The surface that this binder covers on the ATP-dependent Clp protease proteolytic subunit is formed mainly by two helices, which present a mixture of hydrophobic and polar side chains. The binder, a 68-residue miniprotein, meets them with its own first two helices. All structures and binding outcomes here come from computation, not measurement.

Target sequence: MSSRDNSYANTDKKTLFLSDDVDNESIGKLTWSILQQIQEDDEKDEKEKDYKREPIKLYINSYGGSAYEMWGLIDIILNSKTPIYTYCTGSAMSAAFKIFLAGHKRFCYKHSTFMYHQISFWRSGKYQDLVEDREEMDWLNKKIEEYVIDRTNLTKDDIKEIREKKKDFYIHSDKAVKYGIVDEVL

Starting binder: NIPYIYFSIFIQLLIERGITIKRLIEFLKIFKKASKDKNVDELKDFLRKYGFDELIDLADEFGEALKQ

This is the structural model for those sequences.
Amino acid sequence: MSSRDNSYANTDKKTLFLSDDVDNESIGKLTWSILQQIQEDDEKDEKEKDYKREPIKLYINSYGGSAYEMWGLIDIILNSKTPIYTYCTGSAMSAAFKIFLAGHKRFCYKHSTFMYHQISFWRSGKYQDLVEDREEMDWLNKKIEEYVIDRTNLTKDDIKEIREKKKDFYIHSDKAVKYGIVDEVL
Amino acid sequence: NIPYIYFSIFIQLLIERGITIKRLIEFLKIFKKASKDKNVDELKDFLRKYGFDELIDLADEFGEALKQ
């Protein structure tokens, strides 16, 4: 595999991008890079008194993808001693929205768009299989809703309405601060 | 890219099983070496050492994928 993406214009190791679908490869690259930067900062803390960690800047322009793989990355971001800031440059939708929300500080631009929607899935099978799938989906849905409520100003009632109306809830930059999605519009 | 895909899978499974960030940093070092050397013996030793024995089969799968 070529390391072409790392070998051209990227001279700042703390500037990272999520510009494609959320999948195992894109999540693996981000997680690898983030952990590498945390390791380097940990080493500098040992060697230098009063070392100040520069933030990792994660630029997001993505419509989302697989929600299952995002939780590992989210937990690493939330627990990182190195500051991690997220920037929406275009779109941060679905799984990418949830990754964006993990940022310790969160930013967007005038033309940025966010989208949240309930989980969706398709399943066919025997009756008992569907009962068990429903129970697992209830747990996952609750986890996602609690995460979004915790990280934003959206209330339980807001989330309930979005779920029950089966809607894609778009948030543009003019409302992003009000809803607690970003700290600042740049 | 085979290493990034397996890395993502391992990270998810390790976090689900309660690995600390400190041990994830150690894991990163071992995973990078296994990827470079195409040899998963140290990776498997790490998994046994910290009680992640159920991921040994995944490590063997990763090792076979690296040989492609």

One target helix runs from N24 past W32 and L35 to D42, and the other carries E69, G72 and I76. Each round makes replacements in the binder and is compared with the baseline, the best design up to that point.

Round 1 pairs F7M with F31Y, and the predicted effect on binding is strongly unfavorable. In the baseline, the binder's F7 lies against target G28, T31, W32 and L35, while its F31 also touches W32. The variant cannot be placed reliably on the target. Losing a rigid ring at position 7 or adding a hydroxyl at 31 could be responsible, and neither replacement is kept.

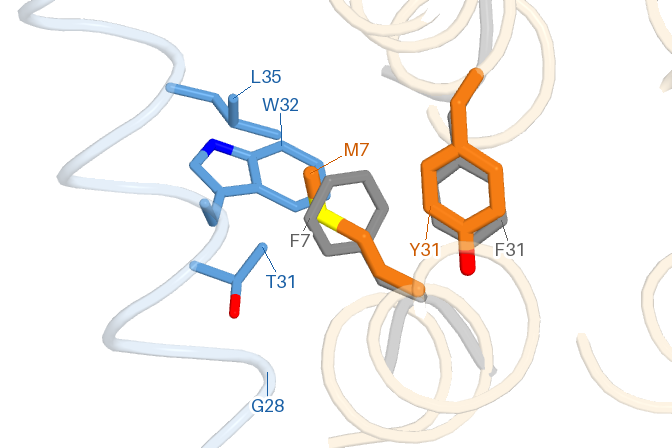
F7M and F31Y near target G28, T31, W32 and L35, with old side chains in gray, new ones in orange and target residues in blue. Throughout, dashed lines are the polar contacts of just the one model drawn; the description keeps to bonds found in a majority of the models.

With K29E and L55A in round 2, the binder may well bind more avidly, according to the prediction. Its K29 simply rests against target Q39, whereas E29 also forms a hydrogen bond to it, and binder L24 gains contact with target L35. Position 55, in the fourth helix, makes no lasting contact before or after. The new bond is a plausible contributor, but the replacements are not separated, and both enter the baseline.

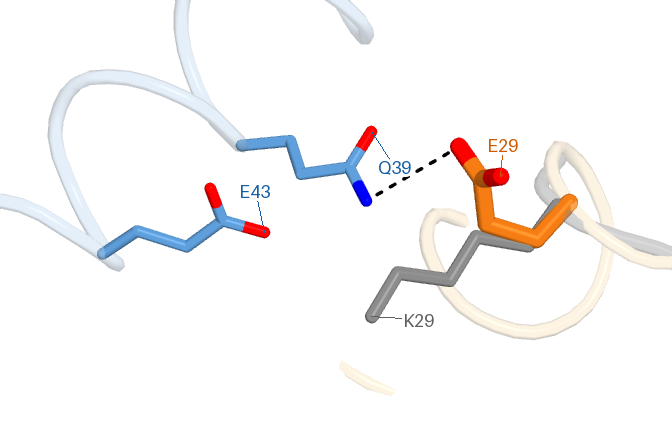
K29E beside target Q39 and E43.

Round 3 tests I15V, whose predicted binding outperforms the baseline. Valine, in the binder's first helix, touches target G72, D75 and I76 just as isoleucine does, and binder I21 now reaches target I38. A side chain shorter by one carbon may let the helices settle more comfortably while preserving the hydrophobic contact. V15 is carried forward.

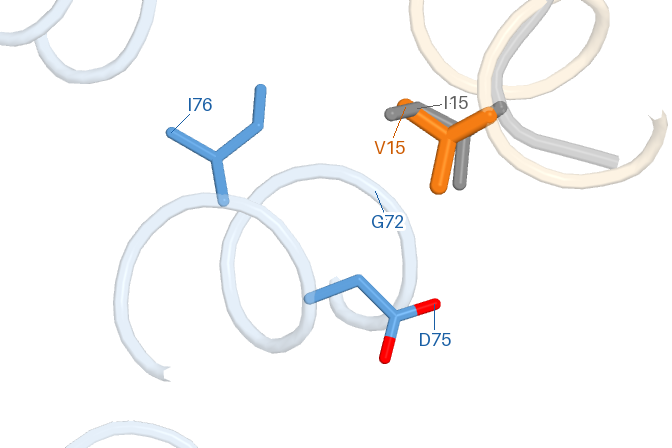
I15V against target G72, D75 and I76.

Once I25E and E29L are introduced in round 4, the binder is predicted to be neither tighter nor weaker. Its I25, in the second helix, lies against target L35, I38 and Q39. Glutamate gives up L35 and I38, makes a backbone hydrogen bond with Q39 and comes close to the like charge of target D42. L29 rests on Q39, which E29 only grazes in this baseline, while binder I21 loses I38. Gains and losses may cancel, and the baseline stands.

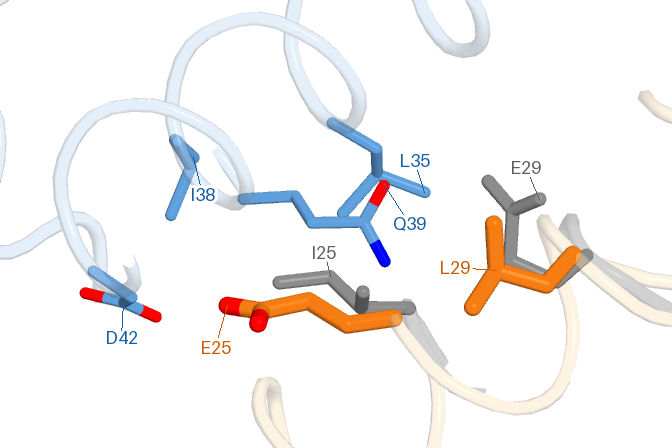
I25E and E29L near target L35, I38, Q39 and D42.

For Y4R with E29Q, in round 5, the computed outcome is highly unfavorable. Binder Y4 spreads over target E25, G28, K29 and W32, and the variant has no dependable bound arrangement. Arginine removes an aromatic ring and would bring positive charge near the target's K29. That seems a likelier cause than the change at the marginal binder position 29, although the pair cannot prove it. Both are discarded.

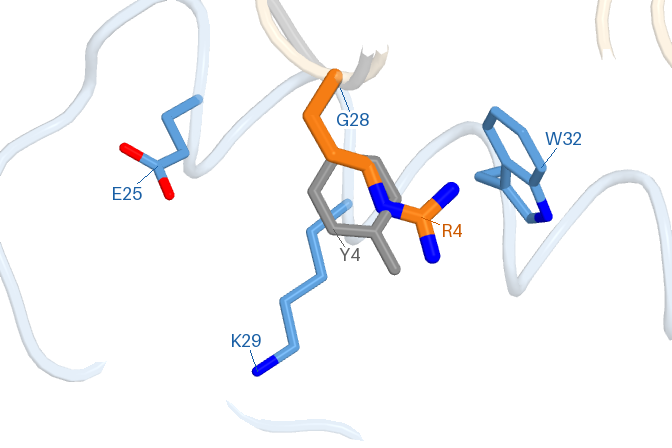
Y4R near target E25, G28, K29 and W32.

With Q12L and K32H in round 6, the binder is expected to bind far less avidly. In the baseline, its Q12 forms a hydrogen bond to the backbone of target G72, and its K32 lies along target W32 and Q36. No convincing complex emerges for the variant. Leucine would put a nonpolar group beside polar backbone, and histidine lacks lysine's flexible reach. Either might matter, and neither is retained.

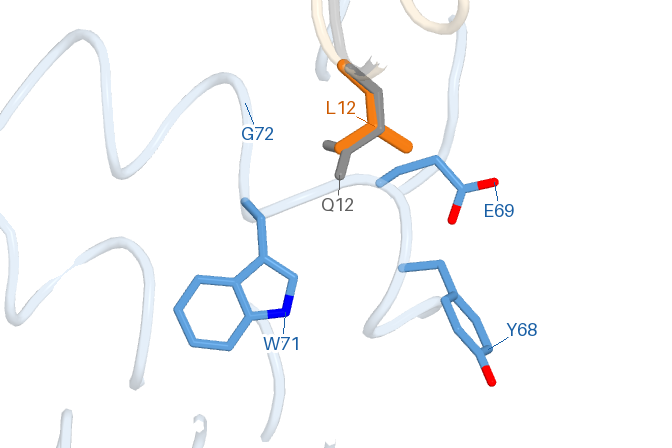
Q12L near target Y68, E69, W71 and G72, with the variant superimposed on the earlier design's pose.

The Y4I variant of round 7 underperforms the baseline in predicted binding. Isoleucine still touches target E25, G28, K29 and W32, but its neighbors suffer: binder I5 loses E25 and F7 loses L35. A broad, flat ring probably seats this end of the helix better than a branched aliphatic group does, even with the same partners. Y4 stays.

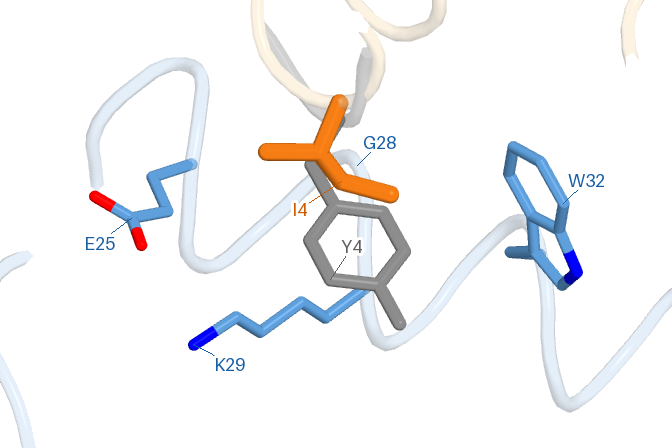
Y4I against target E25, G28, K29 and W32.

Once I25T is introduced in round 8, the modelled binder holds about as tightly as before. Threonine keeps contact with target Q39 but no longer reaches L35 or I38. Together with round 4, this suggests that hydrophobic contact from position 25 contributes little, perhaps because binder L24 and L28 already cover L35. The baseline keeps isoleucine.

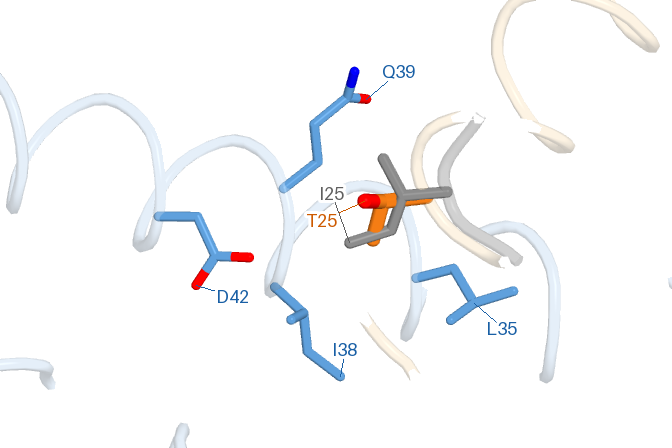
I25T near target L35, I38, Q39 and D42.

Round 9 combines F7W and L24A, with an unfavorable predicted effect. Tryptophan stays against target G28, W32 and L35 and adds hydrogen bonds to T31 and the G28 backbone. Alanine keeps L35 but loses the contact that leucine makes with target I76. Binder I21 picks up L35, while I5, I11 and L28 lose target E25, T31 and Q36, respectively. The new bonds apparently fail to repay the disturbed packing, and the pair is dropped.

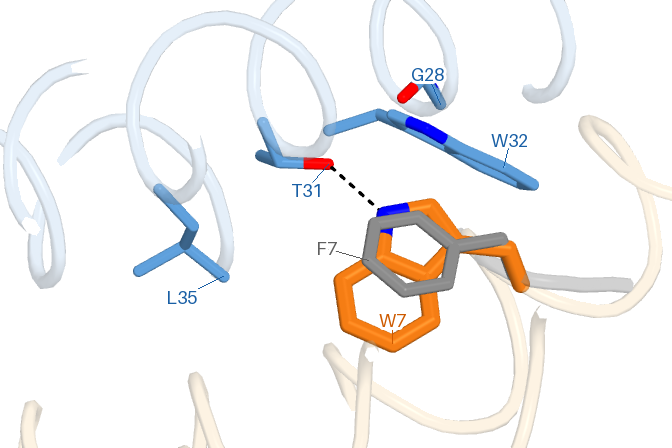
F7W among target G28, T31, W32 and L35.

With L24F alone in round 10, the prediction is for much less avid binding. Binder L24 bridges the two target helices by touching L35 and I76, and with phenylalanine there the binder finds no reliable placement. The space probably suits leucine's size and shape but cannot accommodate a rigid ring. L24 remains.

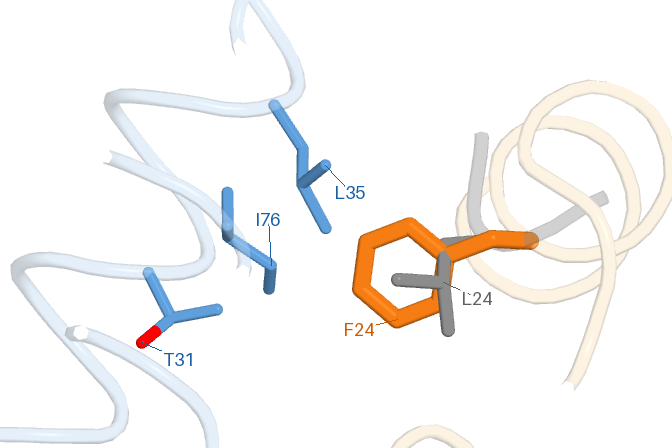
L24F near target T31, L35 and I76, with the variant superimposed on the earlier design's pose.

In round 11, the predicted binding of the Q12G and E29D variant parallels the baseline. Glycine loses the hydrogen bond to target G72, while aspartate makes one to Q39. Binder S8 shifts its bond with target N24 to that residue's backbone and gains I27, and binder I21 loses I38. The bond from position 12 thus appears dispensable, at least alongside these adjustments. The baseline is unchanged.

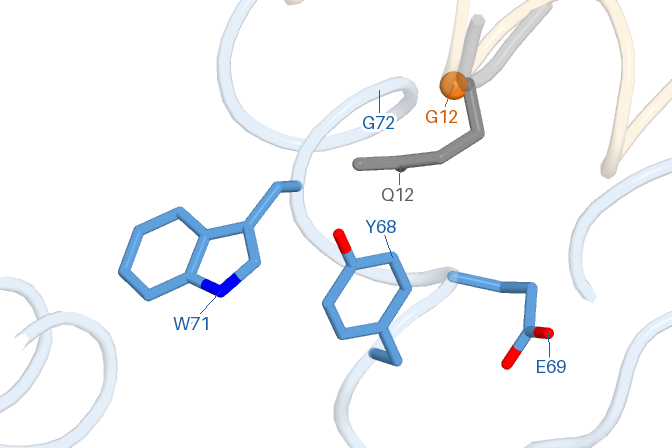
Q12G near target Y68, E69, W71 and G72.

Once F7W and E29D are introduced in round 12, the binder becomes weaker in the prediction. W7 again bonds to target T31, and D29 to Q39. Binder I11 and I21 gain I76 and L35, but Y4 loses E25, V15 loses I76 and L28 loses Q36. Since both variants containing tryptophan fall behind, and D29 appears in the neutral round 11, the larger ring is the likelier cause. Neither replacement is adopted.

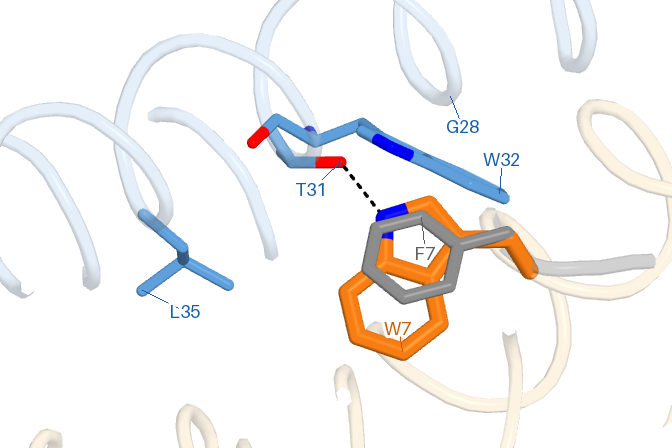
F7W beside target G28, T31, W32 and L35.

Round 13 brings I9N and V15K, a combination computed to be very unfavorable. Binder I9 only brushes target N24, whereas V15 sits against G72, D75 and I76. Neither new residue holds a consistent contact, and binder S8 loses its hydrogen bond to N24. Lysine might seem a good partner for D75, yet no such pairing appears. Its length and charge probably suit this spot poorly, though N9 may share the blame. Both are set aside.

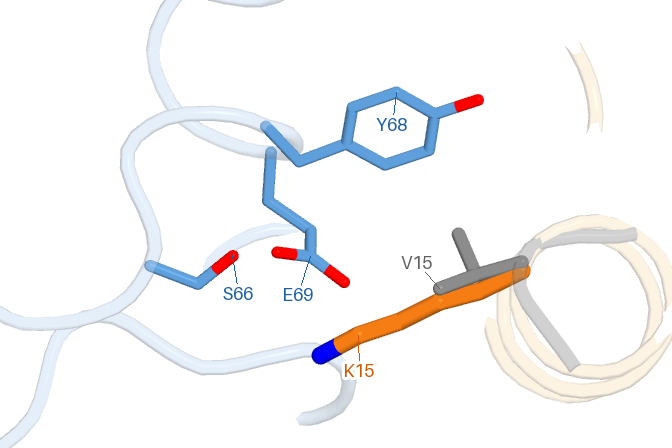
V15K with target S66, Y68 and E69, the old binder superimposed on the new pose.

With F7Y in round 14, the binder is predicted to bind far less avidly. Tyrosine keeps target T31, W32 and L35 but loses G28. Binder S8 gains I27 and the N24 backbone, and Q12 gains E69, while V15 and I21 lose I76 and I38. The only chemical difference is a hydroxyl, which presumably finds too little room or no good partner here and shifts the binder. F7 is retained.

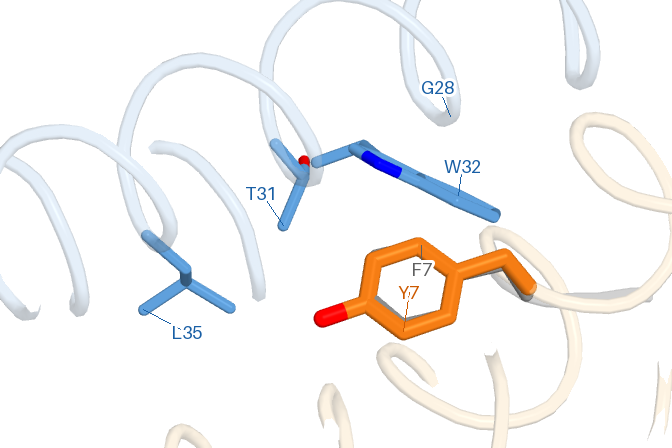
F7Y among target G28, T31, W32 and L35.

The I5V variant of round 15 matches the baseline in modelled binding. Near the start of the binder's first helix, isoleucine touches target N24 and E25, and valine touches only E25. The extra carbon seems to earn little against this polar edge, and the baseline keeps I5.

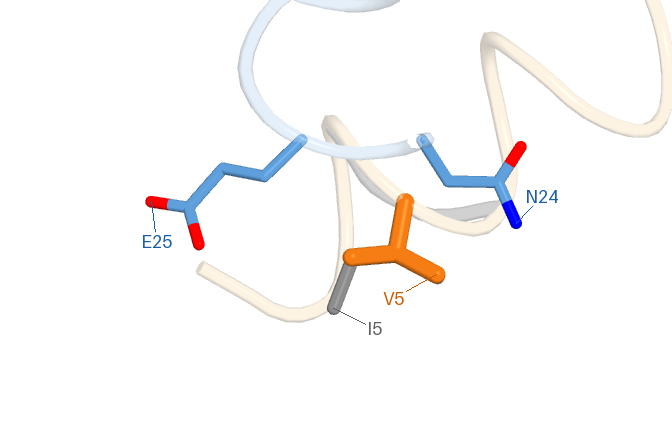
I5V beside target N24 and E25.

Once E29I is introduced in round 16, the binder is expected to be no tighter and no weaker. Isoleucine leans on target Q39, where glutamate makes only glancing contact. A nonpolar residue evidently serves as well as an acid, which cautions against crediting the gain in round 2 to a hydrogen bond alone. E29 stays.

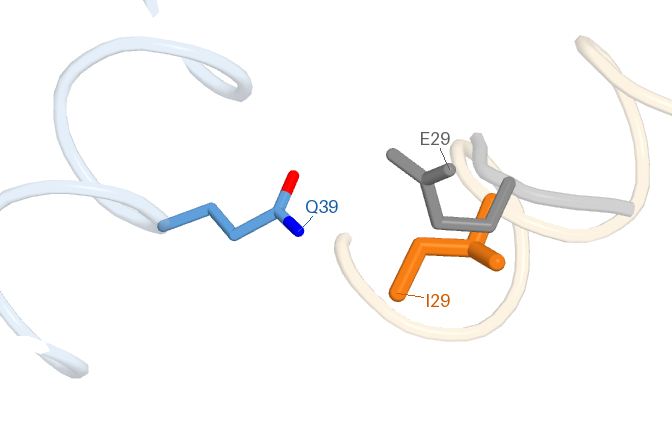
E29I beside target Q39.

Round 17 joins S8G and Q12N, and the predicted effect is favorable. Glycine gives up serine's hydrogen bond to target N24 and only skims N24, I27 and G28. Asparagine, shorter than glutamine, bonds to the backbone of target E69 as well as G72, and rests against E69. Binder I9 and I11 gain N24 and I76, while Y4 loses E25 and G28 and I5 loses N24. The smaller residues may let the first helix settle toward the target helix bearing G72. Their separate contributions are unknown, and both join the baseline.

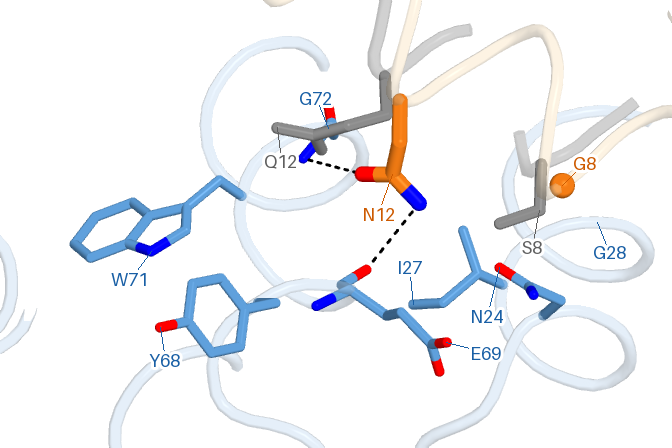
Q12N and S8G near target N24, I27, G28, Y68, E69, W71 and G72.

With P3A in round 18, the binder may well bind just as before, by the prediction. Proline, at the head of the first helix, touches target W32, and alanine scarcely does. That contact appears to be minor, and P3 is kept.

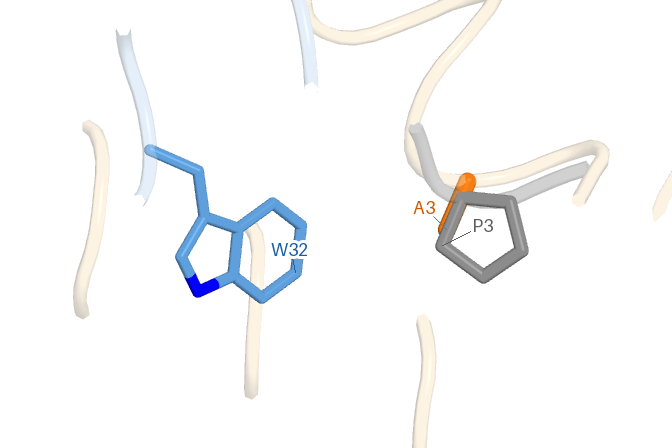
P3A beside target W32.

The best design overall is that of round 17, which carries S8G, Q12N, I15V, K29E and L55A. Its interface is modelled with confidence, and its predicted binding is far better than that of the starting binder.

Final binder: NIPYIYFGIFINLLVERGITIKRLIEFLEIFKKASKDKNVDELKDFLRKYGFDEAIDLADEFGEALKQ

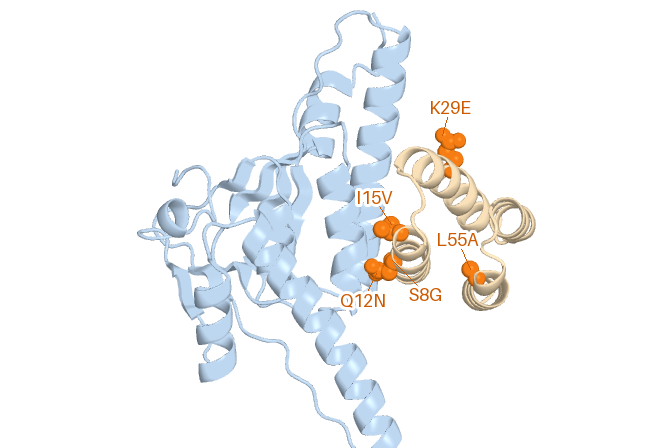
The final complex, with the target in pale blue, the binder in pale orange and side chains that differ from the start as orange spheres.

For this target, the predictions favor a closely fitted hydrophobic core. Binder position 7 is best served by phenylalanine against target G28, T31, W32 and L35, and position 4 by tyrosine beside K29 and W32. Leucine at 24 bridges L35 and I76, and valine at 15 suits the surface around G72 and I76. Binder L28, F31 and K32 complete the cover of W32, although none is tested alone. Glycine at 8 and asparagine at 12 are favored as a pair, with the short amide meeting the target backbone at E69 and G72. Binder positions 3, 5, 25 and 29 allow more freedom.

The predictions argue against enlarging the core residues, whether by tyrosine or tryptophan at 7 or by phenylalanine at 24, and against giving up the ring at 4. Long cationic residues at 4 or 15 and leucine at 12 are also suspect, though each appears only with another replacement. In these models, an added hydrogen bond is worth little if the packing around it suffers.